The target is a peptidase A1 domain-containing protein from a Chloroflexota bacterium.

Here is its sequence: MAQYTNGFDSYQVFYYSGPTQFLAVIQVYASGVFNGRIGFYPDAGPVIPNGEIQPTGVKVPAINYPISHFDAVMGILRFEKPLYIFLDTGTGVGFLGTAQPEPVGEQEGK

And here is the starting nanobody, numbered sequentially along the chain: QVQLVETGGGLVQPGGSLRLSCTASGFTSGYYYTTWYRQAPGKQRELVAVITSSGDRTNYTDSVRGRFTISRDNTKNMVYLQMNSLKPEDTAVYYCNVEWNKSWGQGTQVTVSS

Folding the sequences together gives this model.
């Protein structure tokens, strides 16, 4: 049983043209380190449950949505900060989250 | 190279049972989700069952729910599909694969006929 709150600051999108378990995958990174995955399964197929994966040998959260939610998820990724993936492996509850409201201003303090 | 080998198919009468096995080589399958698919002649390959990397969660397409059970033994790098109460519409070549991997094994034929 584990809980993940895995922040990230960059991502890669893979949108597959062929028949695959996921029609799209978003890999997320924290300072260049792979830190989670968002999968998009076909609307017509069964819901694919959330869980852990460890493609680099380190366990990270994998949360999944129907492909019809892809544009909404991309909207969050493009416009919101900070970003994190939450996963509770005990319940299977997962989500893409943002922290507190976005910062006001971009003051550098010189 | 990643390889997946499906075994356990055969000819069975309606109402019968089969147990398919998925053996992975070239990678640790317990790091990834594993999915069973099937493809009947003239049809697209469809997802049948999915299991999380740890094996703690599963799901199924509606036509097999309650009849098929996916399971895994990560100490043996194996995933299984127990198929009970088989029907003629289950006739297909069955494949296993992991997440977004596009390399397919040869599959194993399941034929359900009276």
């Amino acid at each position: 049983m584990a809980q993940y709150t895995n922040g990230f600051d960059s991502y890669q999108v893979f949108y597959y043209s062929g028949p695959t378990q996921f029609l799209a995958v978003i890999q997320v990174y924290a300072s260049g380190v792979f830190n989670g995955r968002i999968g998009f399964y076909p609307d017509a197929g069964p819901v694919i449950p959330n869980g852990e994966i460890q493609p680099t040998g380190v366990k990270v959260p994998a949360i999944n949505y129907p492909i019809s939610h892809f544009d909404a998820v991309m909207g969050i990724l493009r416009f919101e900060k900070p970003l994190y993936i939450f996963l509770d492996t005990g319940t299977g509850v997962g989500f893409l989250g943002t922290a507190q409201p976005e910062p006001v201003g971009e003051q550098e303090g010189k | 190279q990643v390889q997946l080998v499906e075994t356990g198919g055969g000819l069975v009468q309606p109402g019968g049972s089969l147990r398919l096995s998925c053996t992975a080589s070239g990678f640790t399958s317990g790091y990834y989700y594993t999915t069973w698919y099937r493809q009947a002649p003239g049809k697209q390959r469809e997802l049948v069952a999915v299991i999380t990397s740890s094996g703690d969660r599963t799901n199924y397409t509606d036509s097999v729910r309650g009849r098929f059970t996916i399971s895994r033994d990560n100490t043996k790098n194996m995933v299984y599909l127990q198929m009970n109460s088989l029907k003629p519409e289950d006739t297909a070549v069955y494949y296993c694969n992991v997440e977004w991997n596009k390399s397919w094994g040869q599959g194993t034929q399941v034929t359900v006929s009276s």

Every structure, and the effect of every mutation, is inferred from computer predictions rather than measured.

We begin with R57N, in the binder's CDR2. The arginine rests on target P49 and hydrogen-bonds to the backbone of target T89 and G90. Within the binder, this change greatly decreases predicted affinity, so the starting design remains the current lead. The variant has no reliably modelled position, which suggests that this version of the interface depends on arginine's long, polar reach.

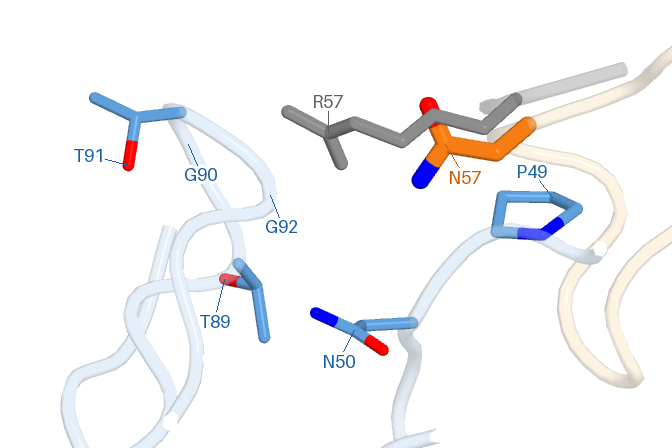
R57N near target P49, T89 and G90, with the old side chain gray, the new one orange and target residues blue. Only one of the repeated predictions is pictured each time, with dashes for its possible hydrogen bonds; the discussion ignores those that don't recur across predictions.

Now consider E99D, in CDR3. The glutamate touches target F22, forms a salt bridge with target R37, and bonds through its backbone to target Q21. When introduced into this binder, E99D has essentially no effect on predicted binding, and it is not kept. Aspartate preserves the F22 contact and salt bridge, though both this position and binder Y37 lose their hydrogen bonds to Q21. Those bonds appear dispensable.

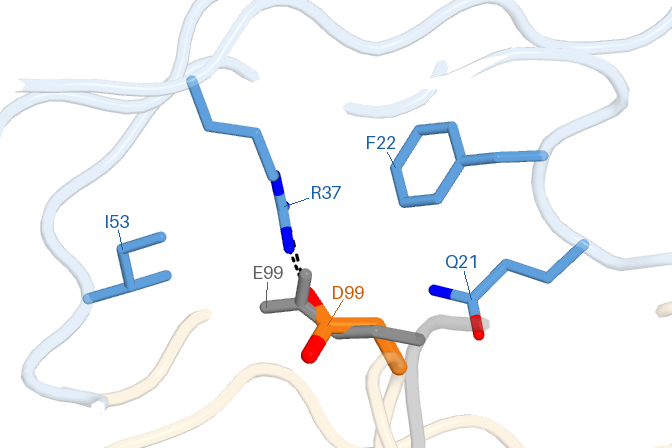
E99D beside target Q21, F22 and R37.

R57Q puts glutamine where the arginine reaches target P49, T89 and G90. With the current lead as the baseline, it sharply lowers computed affinity. No dependable complex emerges, so a longer amide apparently cannot replace arginine here either.

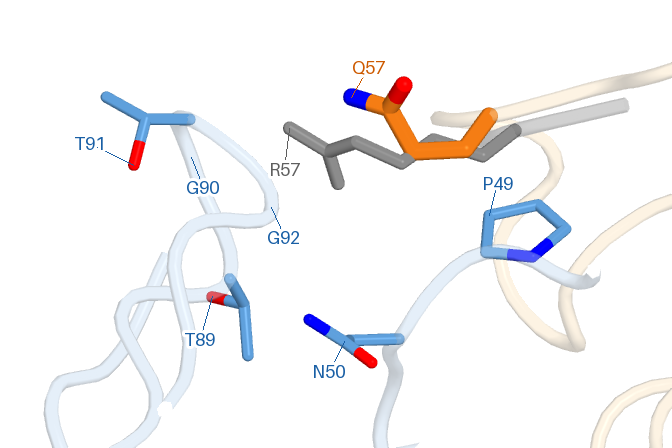
R57Q with target P49 and T89 through G92.

R57L offers those same target residues a hydrophobic side chain. With it included, the binder is expected to fall far short of the current lead. Its placement is again uncertain. Leucine could in principle lie against the proline, but its side chain cannot supply hydrogen bonds.

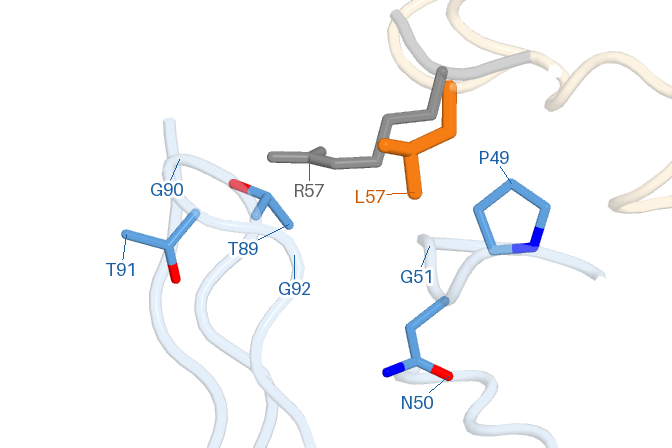
R57L, laid onto the earlier design's pose, near target P49, T89 and G90.

The next design combines Y31K in CDR1 with E99I. The tyrosine lies against target Q54, their backbones hydrogen-bonded, while the glutamate meets target Q21, F22 and R37. The predicted effect on affinity: strongly detrimental. There is no trustworthy arrangement to inspect. Losing the acid opposite R37 is a plausible cause, but the lysine may contribute.

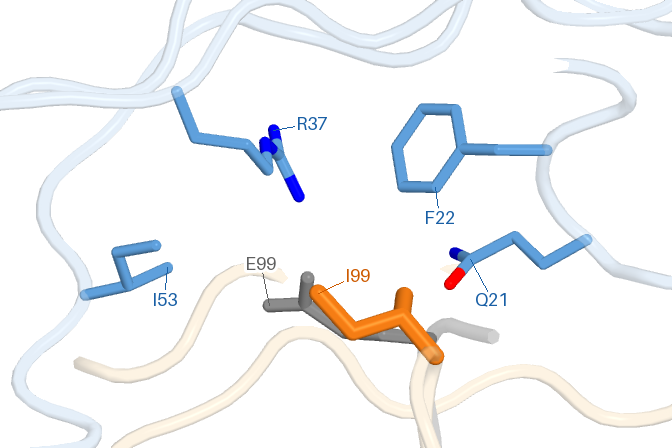
E99I, overlaid on the earlier design's pose, beside target Q21, F22 and R37.

In CDR2, S53G removes a serine side chain that hydrogen-bonds to the backbone of target E52. The change increases the binder's predicted affinity, and this design becomes the current lead. Glycine bonds to E52 backbone to backbone. Meanwhile, binder Y33 gains contact with target A62 and a hydrogen bond to target N64, and binder T52 meets target G51. Glycine probably lets the loop settle closer to the target strand.

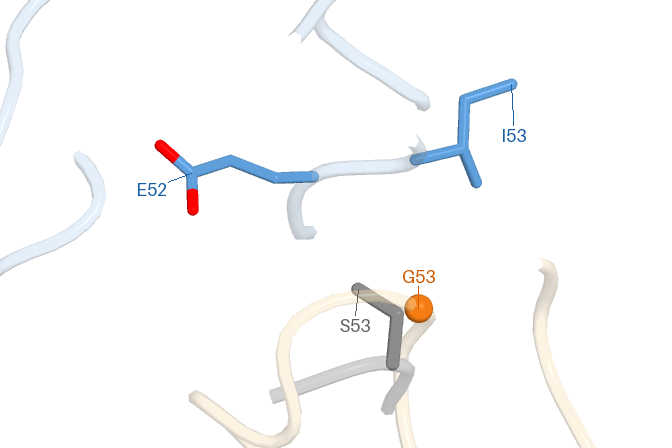
S53G alongside target E52 and I53.

Next door, S54R replaces a serine that hydrogen-bonds to target E52 through both backbone and side chain. Introduced into this binder, it severely impairs modelled binding. Arginine does form a salt bridge with E52, but binder positions 53 and 54 lose their backbone bonds, and the new packing by binder Y33 and T52 disappears. Attractive charge seems a poor trade for close backbone fit.

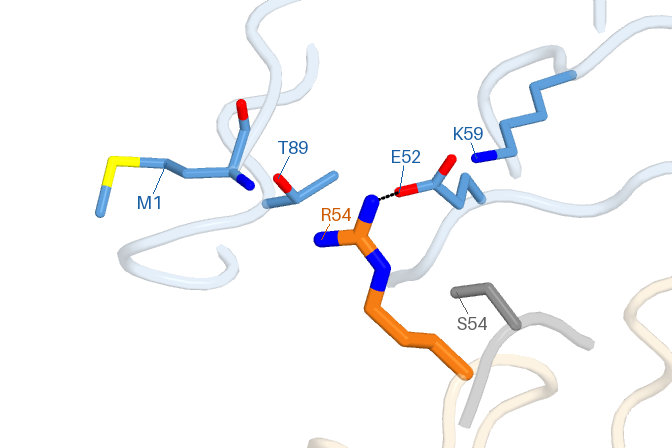
S54R among target M1, E52 and K59.

Now we pair G30V in CDR1 with D56H in CDR2. The glycine only grazes target Q54 and P55, and the aspartate sits near the likewise negative target E52. Relative to the current lead, the pair lowers predicted affinity. Neither new residue holds a consistent contact. Removing the apparent repulsion is not enough to help this design, and we cannot separate the mutations' effects.

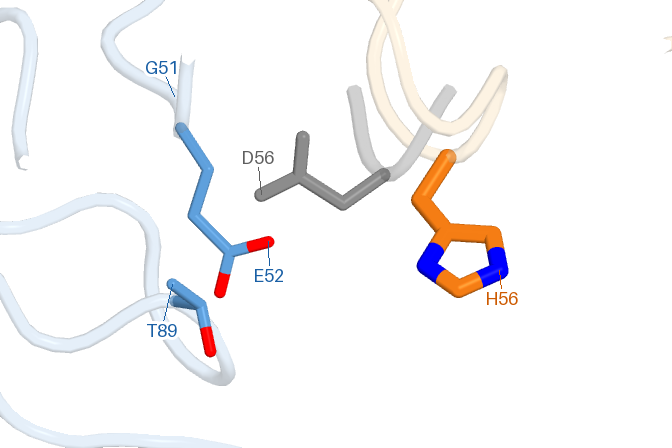
D56H near target G51, E52 and T89.

Y31F takes the hydroxyl off the CDR1 tyrosine that leans on target Q54 and bonds to its backbone. With Y31F included, the binder is predicted to outbind the current lead, so it joins S53G. Phenylalanine keeps the same contacts, while binder D56 now touches target G51 and E52 and bonds to the E52 backbone. The benefit may be indirect, since the local contacts don't explain it.

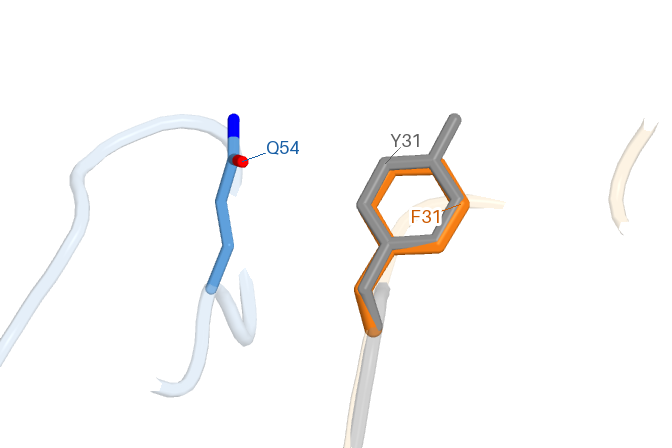
Y31F next to target Q54.

S54G removes the binder serine that both touches and hydrogen-bonds to target E52. The expected effect on affinity: detrimental. The backbone bond survives, but the side-chain interactions go. Taken with the arginine result, this suggests that position 54 suits a small hydrogen-bond donor.

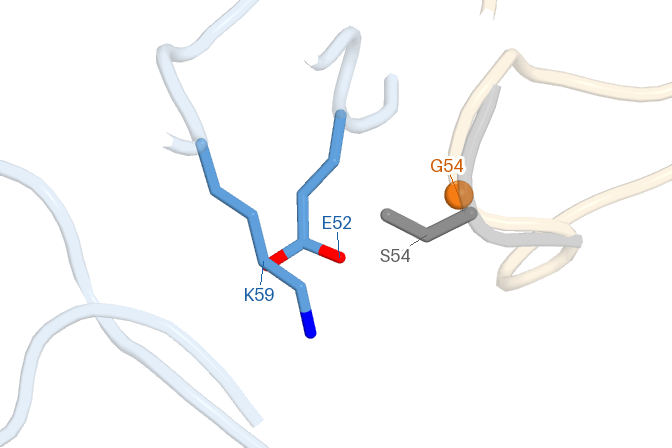
S54G with target E52 and K59.

Consider F31I together with E99Y, replacing the ring against target Q54 and the acid that meets target F22 and R37. These changes greatly decrease the binder's computed affinity. The complex cannot be modelled with confidence. As before, ring and acid vanish together, so either loss could be responsible.

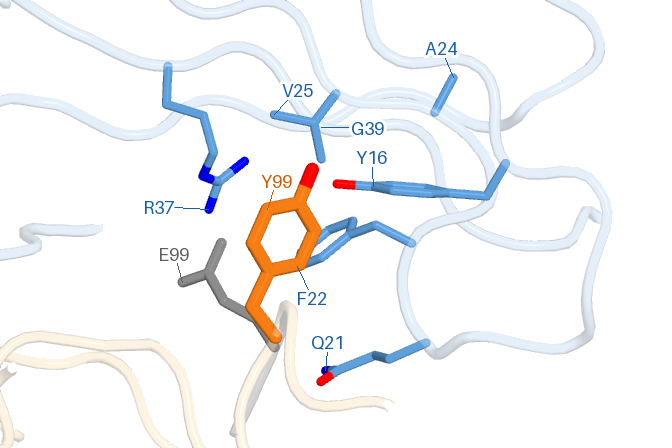
E99Y, placed on the earlier design's pose, near target Q21, F22 and R37.

Another design couples G30V with D56G. Binder G30 skims target Q54 and P55, while D56 lies against target G51 and E52. When introduced together, the mutations badly impair predicted binding. Valine gains contact with P55, but position 56 lets go, and binder G53 and S54 lose hydrogen bonds to E52. A loosened CDR2 may outweigh the added packing, though neither mutation is isolated.

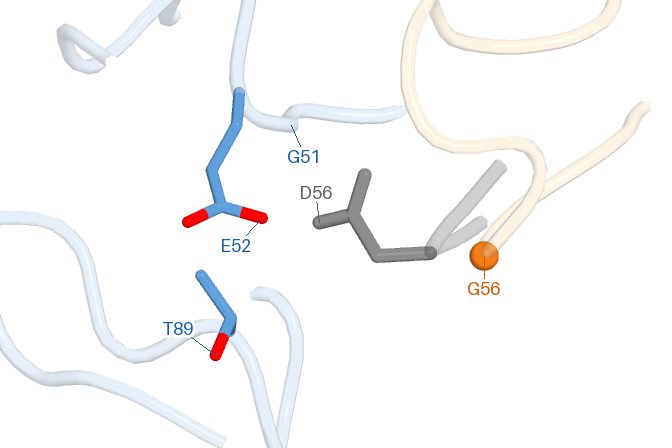
D56G beside target G51, E52 and T89.

G30S alone gives a hydroxyl to that lightly engaged position by target Q54 and P55. Against the current lead, it lowers modelled affinity steeply. Serine adds hydrogen bonds to the Q54 backbone, while binder Y33 loses contact with target A62. CDR1 may shift in this background, but the contacts hardly explain so large a drop.

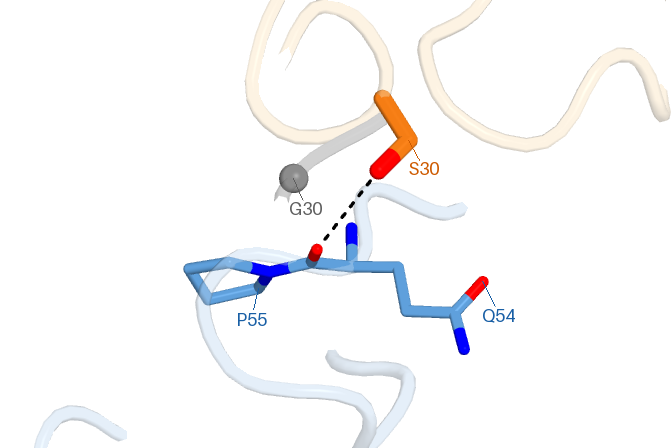
G30S near target Q54 and P55.

G53N restores a side chain where the binder's glycine pairs with the backbone of target E52. As long as it is included, the binder is predicted to underperform the current lead by a wide margin. No convincing binding geometry results. Since glycine also beats serine, this spot probably needs minimal bulk or glycine's backbone freedom.

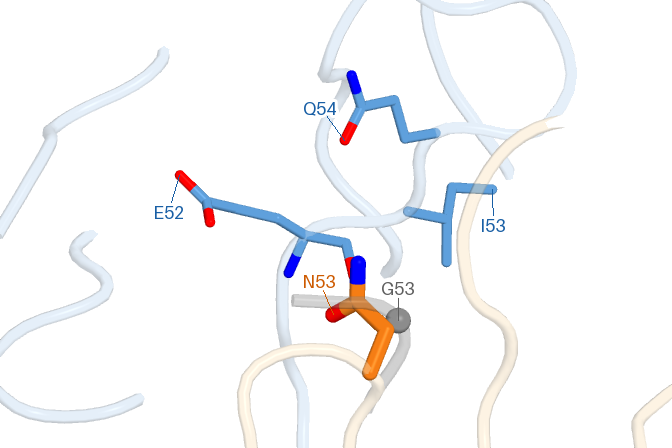
G53N alongside target E52, I53 and Q54.

Over in CDR3, K102S shortens a lysine resting on target T20. The effect on affinity: essentially none expected, and the current lead keeps its lysine. Serine makes no lasting contact, so that touch on T20 seems to contribute little.

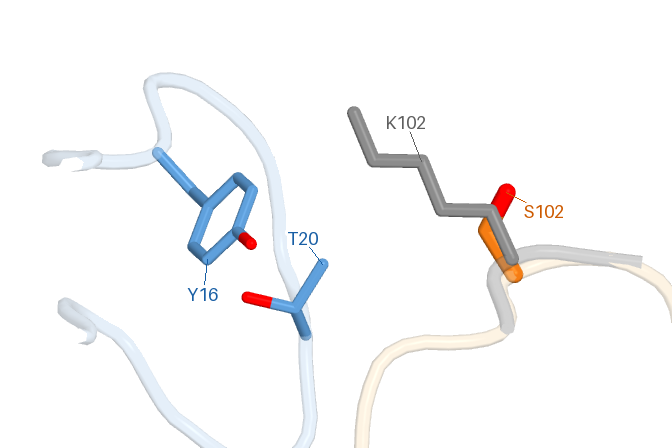
K102S with target Y16 and T20.

D56I puts a branched hydrocarbon where the binder's aspartate touches target G51 and E52 and bonds to the latter's backbone. This change greatly decreases predicted affinity. Isoleucine meets target M1 instead, and binder G53 and S54 lose their backbone bonds to E52. The aspartate's polar interaction may help seat the whole loop, despite the nearby like charge.

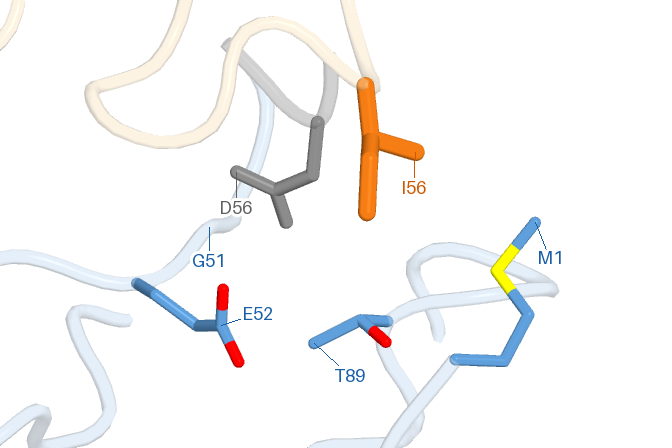
D56I among target M1, G51 and E52.

Now take D56E with W100N. One lengthens the acid beside target G51 and E52, and the other replaces a CDR3 tryptophan that has no stable target contact in the current lead. Introduced together, they improve predicted binding, and both are carried forward. Glutamate retains the G51 contact and the bond to the E52 backbone. Asparagine nestles against target T20 and F22 and hydrogen-bonds to the backbone of target Q21 and F22. Some contacts go, including binder S54's backbone bond to E52. The new CDR3 foothold is an appealing explanation, but neither mutation is tested alone.

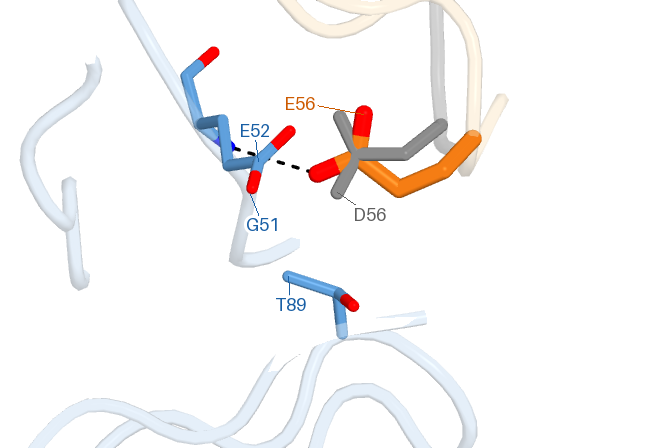
D56E next to target G51, E52 and T89.

We return to R57N, with the arginine now lying on target P49, T91 and G92 and bonding to the backbone of target T89 through T91. With the current lead as the baseline, predicted affinity stays about level, and arginine is retained. Asparagine touches P49 and bonds to the backbone of target N50. The mutations accumulated since the start have perhaps made the binder less dependent on arginine's reach.

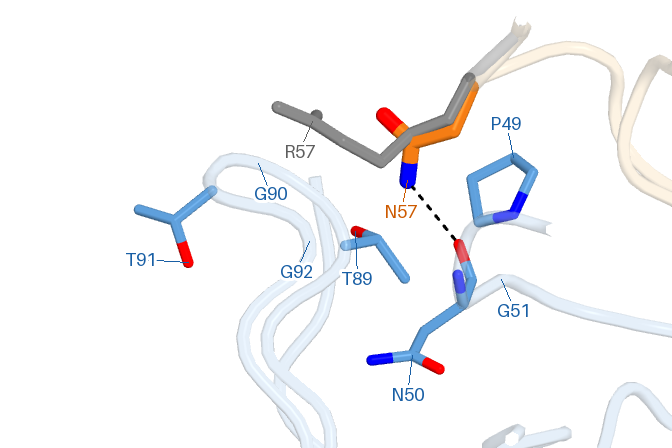
R57N with target P49, N50 and T89 through G92.

We also revisit G30S, where the glycine still just brushes target Q54 and P55. With serine included, the binder is expected to track the current lead closely, and the mutation is not adopted. Serine touches P55 and bonds to its backbone, binder S29 gains a bond to Q54, and binder R57 loses its bond to target T89. The earlier penalty seems to depend on the surrounding sequence.

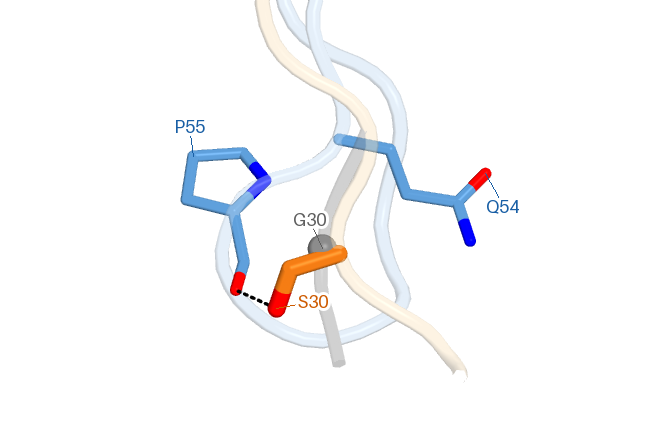
G30S beside target Q54 and P55.

The best design overall carries Y31F, S53G, D56E and W100N. Its interface is confidently modelled, and it is predicted to bind far better than the starting nanobody.

Here is its sequence: QVQLVETGGGLVQPGGSLRLSCTASGFTSGFYYTTWYRQAPGKQRELVAVITGSGERTNYTDSVRGRFTISRDNTKNMVYLQMNSLKPEDTAVYYCNVENNKSWGQGTQVTVSS

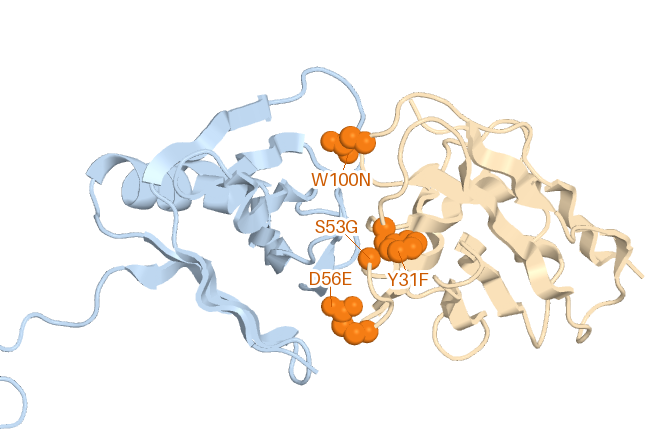
The whole final complex, with the target pale blue, the binder pale orange and side chains that differ from the start as orange spheres.

So what does this target want? Above all, the predictions favor a CDR2 that fits closely against the strand at target G51 and E52. On the binder, that means glycine at 53, a small hydrogen-bonding serine at 54, and an acid at 56 that reaches the target backbone. Arginine at 57 reaches the loop around target T89 and matters greatly at the start, although asparagine does about as well in the improved design.

In CDR1, the predictions favor phenylalanine at 31 against target Q54. Binder Y33, never mutated, supplies both aromatic packing and hydrogen bonds around target P49, A62 and N64. In CDR3, either acid serves at 99 beside target F22, and asparagine at 100, favored together with E56, engages the backbone of target Q21 and F22. Binder position 102 appears tolerant, while nothing tried at 30 improves on glycine.

The predictions argue against added bulk at binder positions 53 and 54, a hydrophobic residue at 56, and removing the ring at 31 along with the acid at 99. They also caution against judging a mutation by a new salt bridge or hydrogen bond alone, because what its neighbors lose can matter more.